Q: What are the target and the starting design?

A: The target is a NifU family protein from an Actinomycetes bacterium, possibly just one domain: MSEQATLIEGNLTDLSTALAADGYRLSVADVSAHGLRLDIEALSDACPDCLVPPPVMETIVRAAIPDADRFTTIDITYPEAATTHG

The starting design is a 69-residue helical minibinder: PEKRKKRSFKLIFRFLNNLKDRGNIDLIRKIKDNVPEELKEEFEDDDDVDDAIDMLEDYIDYILEELER

Computed backbone of the complex, before any changes:
Amino acid sequence: MSEQATLIEGNLTDLSTALAADGYRLSVADVSAHGLRLDIEALSDACPDCLVPPPVMETIVRAAIPDADRFTTIDITYPEAATTHG
Amino acid sequence: PEKRKKRSFKLIFRFLNNLKDRGNIDLIRKIKDNVPEELKEEFEDDDDVDDAIDMLEDYIDYILEELER
């Protein structure tokens, strides 16, 4: 895991803890010079109504990361169960 | 159904409570400046969500006041 990914995970610890309380796992999938990719995974007991819309989530993530402006693209992948329901 | 939209705000309240517990005033202020605005844009014309956004803003002001005492 890159040093940058580790720093970003640290910046997102409080958000990750909040997501875990509702049964979701946030992870850093990829970090490049101008792109950030995050995955949200639904665990077995995930609360289907508990995720904010993706634009709101991106706003939260950008606020949490000190140099978020360097990322032209922040791509947050939502689990199928949270958006479509399965 | 209107309560279901407000349930998603629960994540934001939990996140803010975690930030309050860690004393991260700078991030709480960034949330105050950016997240209510995004919620208003995302949920235009929904009076129940407007009430929930007001509650969120009040909570943010409350925790900032506690931390800045």

All structures and binding effects here are computed predictions, however plausible, and none is a measurement.

Q: How does it sit?

A: Binder helix 1 lays L11, I12 and F15 against a nonpolar patch comprising target L15, A18, L19, V52 and I60. Binder R4 and R7 form salt bridges to target D49, R14 to target D22, and R22 to target D14. Helix 2 and the following loop cover target P53, P55, V56, T59, A63 and A64.

Q: The first mutant of the binder has R7->L, R14->E, F15->Y and E42->D. The old residues meet target D49, D22, I60 and P53, respectively. What happens?

A: Computed binding stays about level, so the start remains the running best. Both arginines' salt bridges vanish, and E14 faces the like charge of target D22. Y15 keeps the phenylalanine's contacts, which may help preserve the fit.

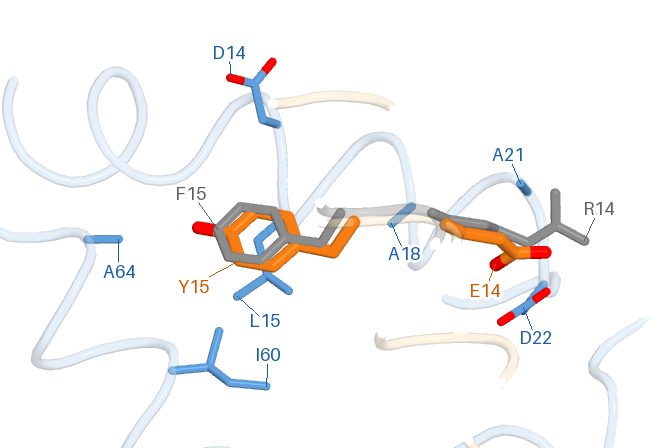
F15->Y and R14->E near target D14, L15, D22 and I60, with old side chains gray, new ones orange and target residues blue. The close-ups each come from a single predicted structure, whose polar contacts are dashed; the text follows the consensus of the predictions, so the two can differ.

Q: What about N18->S and F43->M? N18 hydrogen-bonds to the backbone of target D14, and F43 rests on target P53.

A: The predicted effect is neutral. S18 also hydrogen-bonds to target D14 and M43 still covers the proline, so both roles seem filled.

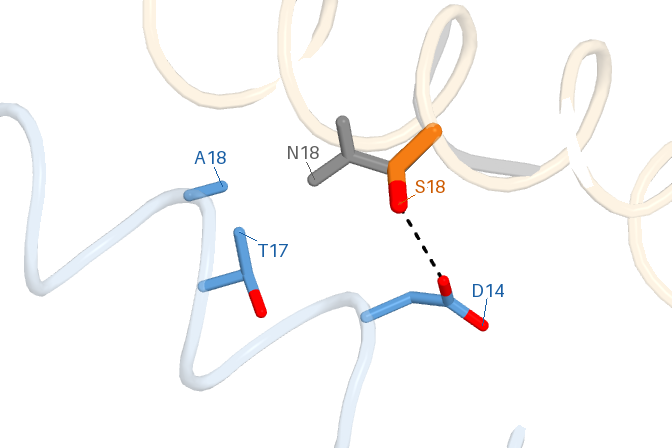
N18->S beside target D14, T17 and A18.

Q: And I12->F with F15->R? I12 touches target V52, while F15 lies against target D14, L15 and I60.

A: A large predicted loss. No reliable pose emerges, so any reason is inference: a charge on the nonpolar patch, extra bulk beside it, or both.

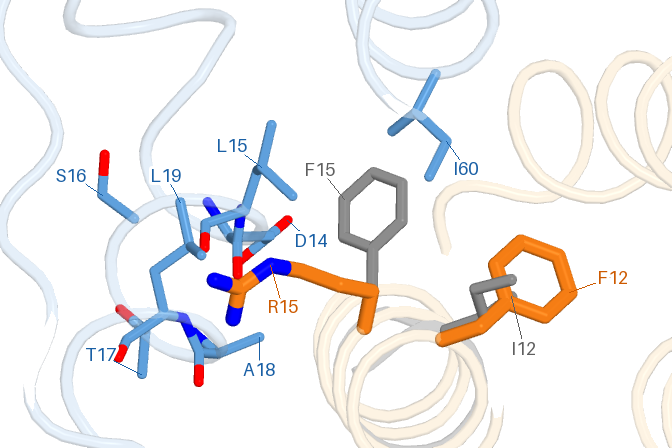
F15->R and I12->F laid onto the earlier pose, near target L15, L19 and I60.

Q: Suppose I12->L, R14->Y, F15->Y and K30->V, where the originals contact target V52, D22, I60 and A63, respectively?

A: It is about as likely to bind, by the model. L12 and Y15 keep the old contacts, Y14 lies along target A18, A21 and D22, and V30 only grazes target A63. Similar shapes at 12 and 15 probably conserve the central packing.

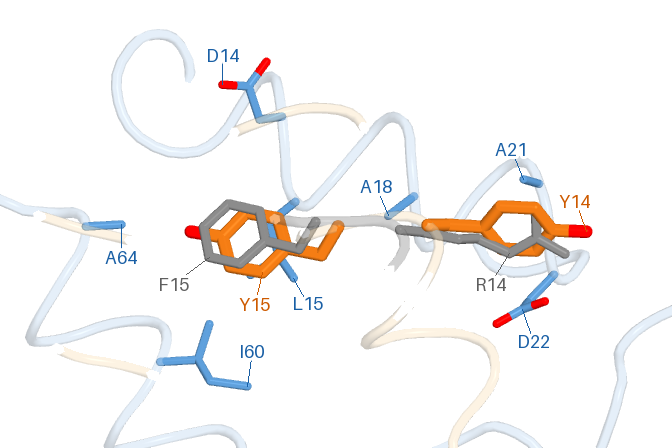
F15->Y and R14->Y near target L15, A18, D22 and I60.

Q: How do L11->H, R22->K, V35->N and F43->L fare? L11 sits against target A18, L19 and V52, R22 pairs with target D14, V35 skims target V56, and F43 meets target P53.

A: Computed binding goes down sharply. The binder shifts, with H11 reaching target C50, L51 and M57. K22 keeps the salt bridge, N35 has no steady partner, and L43 moves to target P55. Polar groups at 11 and 35 may suit these greasy surfaces poorly.

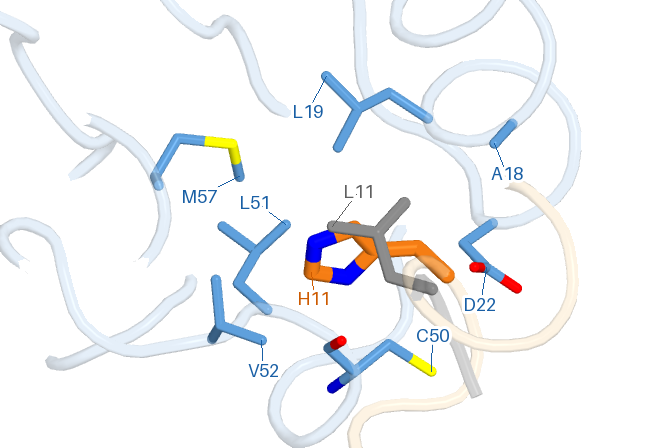
L11->H among target L19, D22, C50, L51 and M57.

Q: Take R7->F, S8->N, F15->V and L39->V. R7 pairs with target D49, S8 touches target V52, F15 spans target D14, L15 and I60, and L39 meets target V56.

A: The predicted effect is negative. F7 finds target V52, P53 and V56, N8 meets target C50, and V39 holds its contact. V15 reaches only target L15, so valine may be too short there.

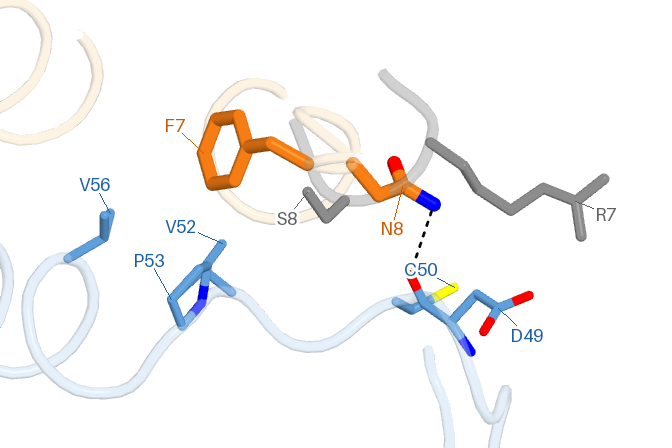
R7->F and S8->N near target C50, V52 and P53, with the old binder laid onto the new pose.

Q: What of S8->R, I12->V, K30->E and V35->Y? S8 and I12 touch target V52, K30 touches target A63, and V35 brushes target V56, T59 and I60.

A: This mutant is far less likely to bind, by the model, and has no dependable placement. Crowding at 8 or 35, or thinner packing at 12, could contribute, but they cannot be separated.

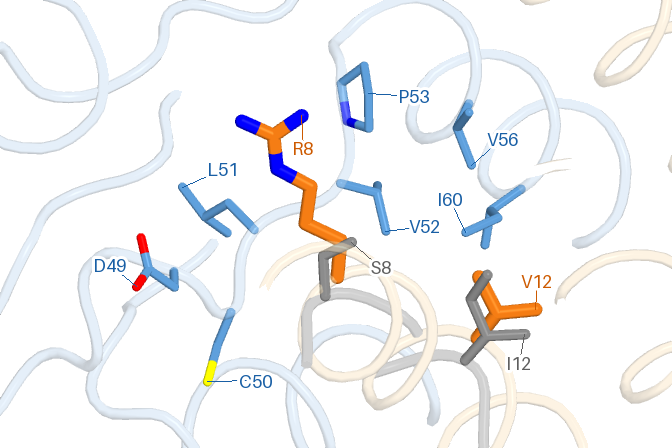
S8->R and I12->V near target D49, V52 and V56.

Q: And R7->Q, S8->N, L11->A and F15->L? R7 pairs with target D49, S8 and L11 share target V52, and F15 reaches target I60.

A: Computed binding hardly changes, although the pose moves. Q7 stays by target D49, N8 meets target P53, A11 nestles against target C50, L51 and V52, and L15 finds target L15, A18 and V52. Repacking apparently compensates for the smaller side chains.

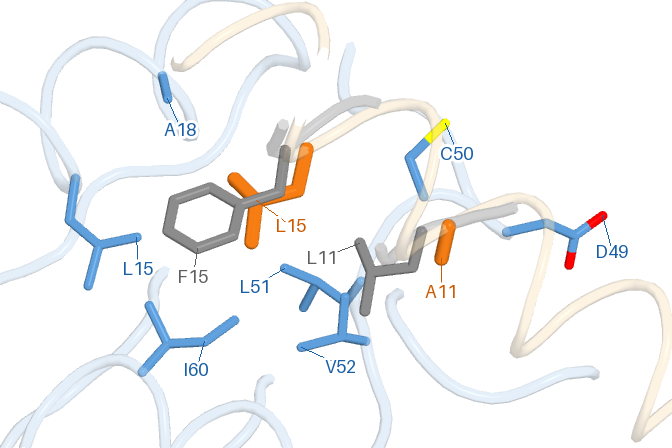
L11->A and F15->L near target L15, A18 and V52, with the old binder laid onto the new pose.

Q: How about I12->R, R14->G, F15->L and E42->L, replacing contacts with target V52, D22, I60 and P53, respectively?

A: That brings a predicted loss. In a shifted pose, R12 and G14 make only glancing contact, L15 lies on target L15, A18 and L19, and L42 meets target P55. Since F15->L also appears in a neutral mutant, lost packing at 12 or helix-loosening glycine at 14 is the likelier cause.

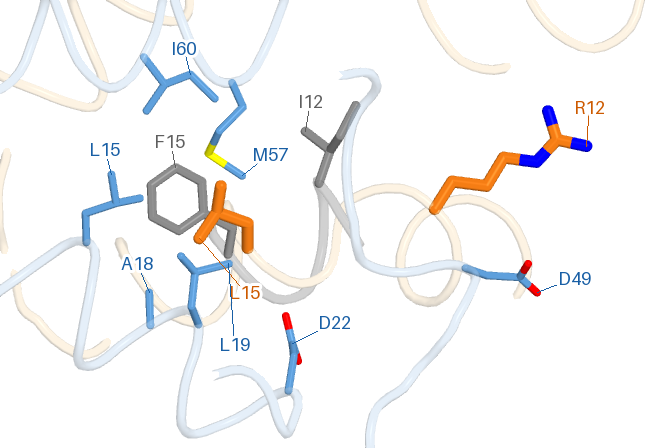
F15->L and I12->R near target L15, L19 and D49, with the old binder laid onto the new pose.

Q: What comes of I25->E, K32->H, E42->V and V49->M? Only E42 has a steady partner, target P53.

A: There is no clear predicted gain or loss. V42 spreads across target P53, P55 and V56, a chemically sensible match that brings no net benefit here. The others stay off the interface.

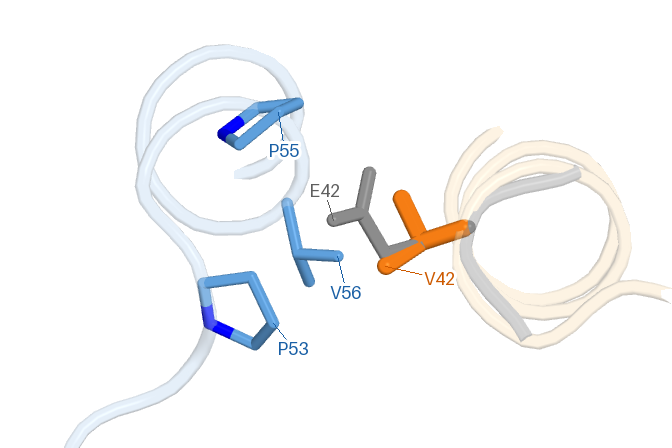
E42->V against target P53, P55 and V56.

Q: And K3->A, E38->K, F43->Y and Y59->F? E38 lies along target P55, V56 and T59, F43 touches target P53, and the others lack steady contacts.

A: Computed binding holds roughly steady. K38 and Y43 keep the same partners. Tolerating a charge reversal suggests that position 38 works mainly through its side-chain carbons.

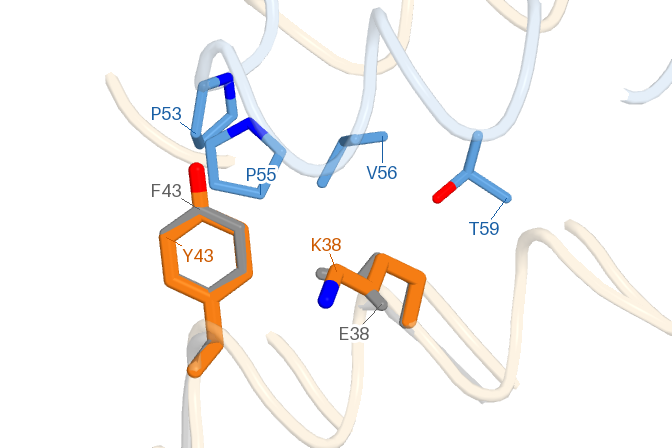
E38->K and F43->Y beside target P53, P55, V56 and T59.

Q: Consider S8->K, N18->L, K30->R and E42->V. The originals touch target V52, D14, A63 and P53, respectively.

A: Computed binding goes up, and this becomes the running best. L18 covers target D14, T17 and A18, R30 hydrogen-bonds to the backbone of target A63, and V42 spans target P53, P55 and V56. K8 has no steady contact, and R7 lets go of target D49. With E42->V in an earlier neutral mutant, leucine's broader packing and arginine's hydrogen bond are plausible contributors, though neither is isolated.

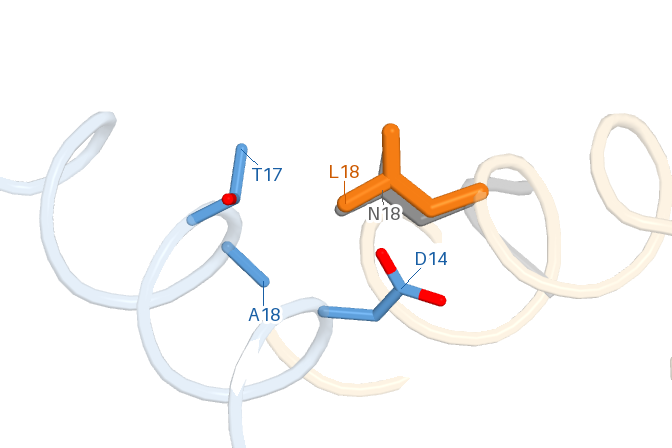
N18->L against target D14, T17 and A18.

Q: On that design, what do K6->A and K10->S do? K6 has no steady partner, while K10 now forms a salt bridge with target D22.

A: The predicted effect is negligible, so neither is kept. S10 only brushes target D22, and R14 gains a hydrogen bond to the backbone of target A18. The lysine's bridge looks dispensable.

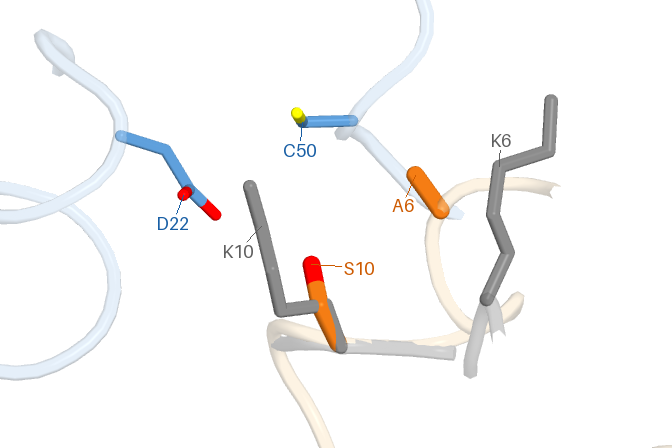
K10->S and K6->A near target D22 and C50.

Q: And K10->S with L27->A, I31->V and D58->G? K10 pairs with target D22, L27 touches target A63 and A64, I31 grazes target A63, and D58 is off the interface.

A: A predicted gain, and all are carried forward. A27 and V31 only skim target A63, while S10 and G58 lack steady contacts. F15 now reaches target A64, V35 meets target T59, and R14 hydrogen-bonds to target A18. Smaller side chains on helix 2 may let the binder settle closer.

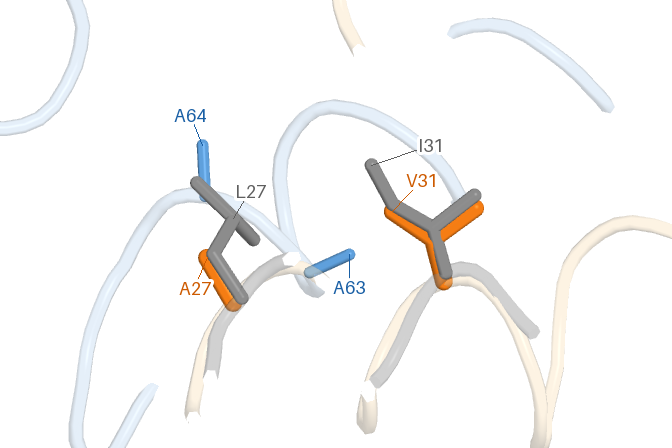
L27->A and I31->V beside target A63 and A64.

Q: What about P1->S and D47->P, where neither original has a steady target contact?

A: The mutant is more likely to bind, by the model, and becomes the running best. Neither new residue engages the target, so contacts do not explain the result. Proline early in helix 3 might steady the fold.

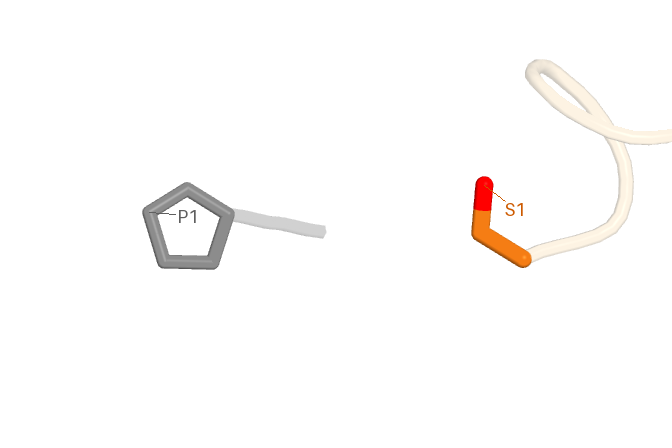
P1->S with the old binder laid onto the new pose and no target residue close enough to draw.

Q: How do R30->Q, N34->S, E38->D and L39->F compare? R30 hydrogen-bonds to target A63, N34 skims target T59, E38 lines target P55, V56 and T59, and L39 touches target V56.

A: Computed binding goes down. Q30 loses the hydrogen bond, and the shorter D38 trades its packing for a hydrogen bond to target T59. S34 and F39 keep their partners, but V35 and V42 lose contacts, suggesting a looser helix 2.

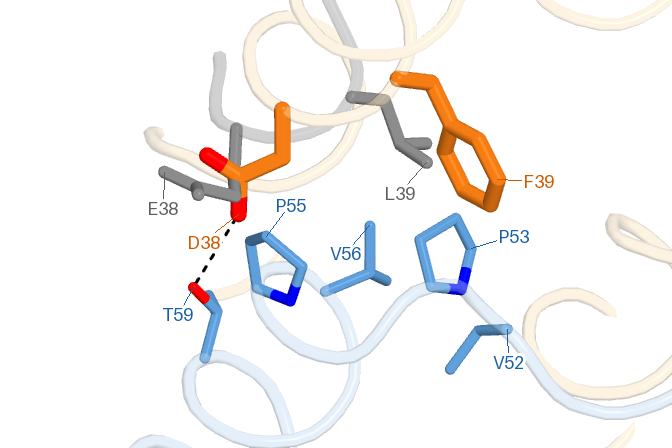
E38->D and L39->F near target P55, V56 and T59.

Q: And L11->V with R14->F? L11 touches target A18 and L19, while R14 bridges to target D22 and hydrogen-bonds to target A18.

A: The predicted effect is negative. V11 keeps its partners and F14 lies on target A18 and A21, but arginine's polar bonds are gone. They may matter more in this design, since earlier neutral mutants lack R14, or valine may suit the helix poorly.

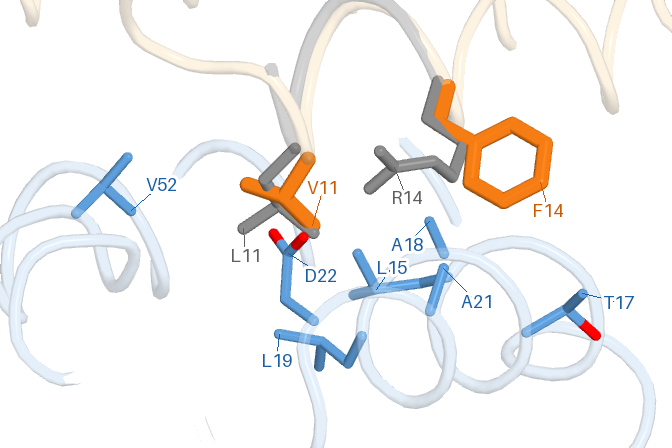
L11->V and R14->F near target A18, L19, A21 and D22.

Q: What happens with R7->D, R14->E, L18->M and L19->N? R7 has no steady partner, R14 pairs with target D22, and both leucines touch target D14, with L18 also covering target T17 and A18.

A: The predicted loss is large. E14 retains only target A18, M18 only target D14, and D7 and N19 hold nothing steadily. F15 also slips off target D14 and L15. Added negative charge facing an acidic target probably compounds the thinner packing.

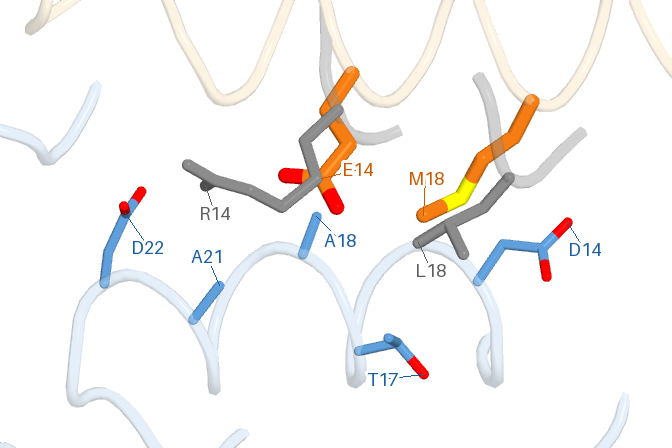
L18->M and R14->E near target D14, T17, A18 and D22.

Q: And R7->A, V31->I, E38->L and F43->V? R7 is free, V31 grazes target A63, E38 lines target P55, V56 and T59, and F43 covers target P53.

A: This one is less likely to bind, by the model. A7 and I31 change little locally, but L38 misses target T59, V43 falls short of target P53, and V35 loses target T59 and I60. Reduced reach at 38 and 43 is a plausible cause.

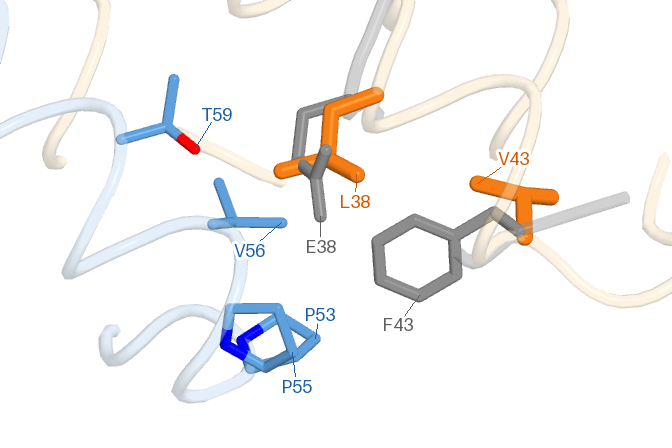
E38->L and F43->V near target P53, P55, V56 and T59.

Q: Which design is best overall?

A: The one carrying P1->S, S8->K, K10->S, N18->L, L27->A, K30->R, I31->V, E42->V, D47->P and D58->G. Its modelled interface is confident, and it is predicted to be far more likely to bind than the start: SEKRKKRKFSLIFRFLNLLKDRGNIDAIRRVKDNVPEELKEVFEDDPDVDDAIDMLEGYIDYILEELER

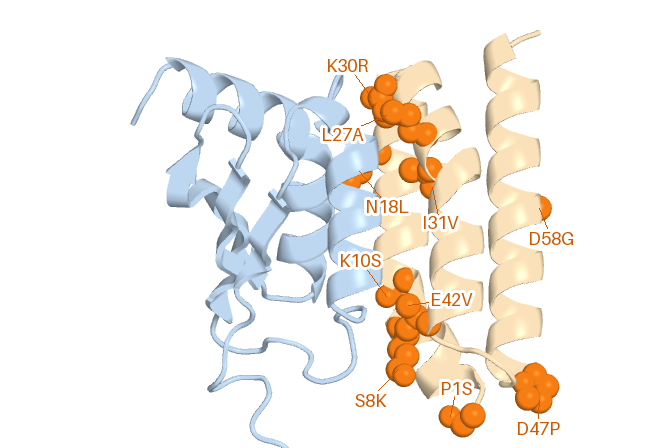
The final complex, target pale blue and binder pale orange, with side chains that differ from the start as orange spheres.

Q: What does this target want from a binder?

A: The predictions favor a nonpolar center on helix 1: leucine at 11 against target A18 and L19, isoleucine or leucine at 12 by target V52, an aromatic ring at 15 over target L15 and I60, and leucines at 18 and 19 by target D14. Arginines at 14 and 22 complement target D22 and D14, whereas bridges to target D49 appear optional.

Along helix 2, they favor small residues at 27 and 31, arginine at 30 for the backbone of target A63, and aliphatic side chains at 35, 39 and 42 along target P53 to I60. Long side chains suit 38 and 43.

Because substitutions come in groups, the cautions are tentative: avoid charged or polar groups at 11, 12 and 15, several new acids on helix 1, and shorter side chains at 38 and 43.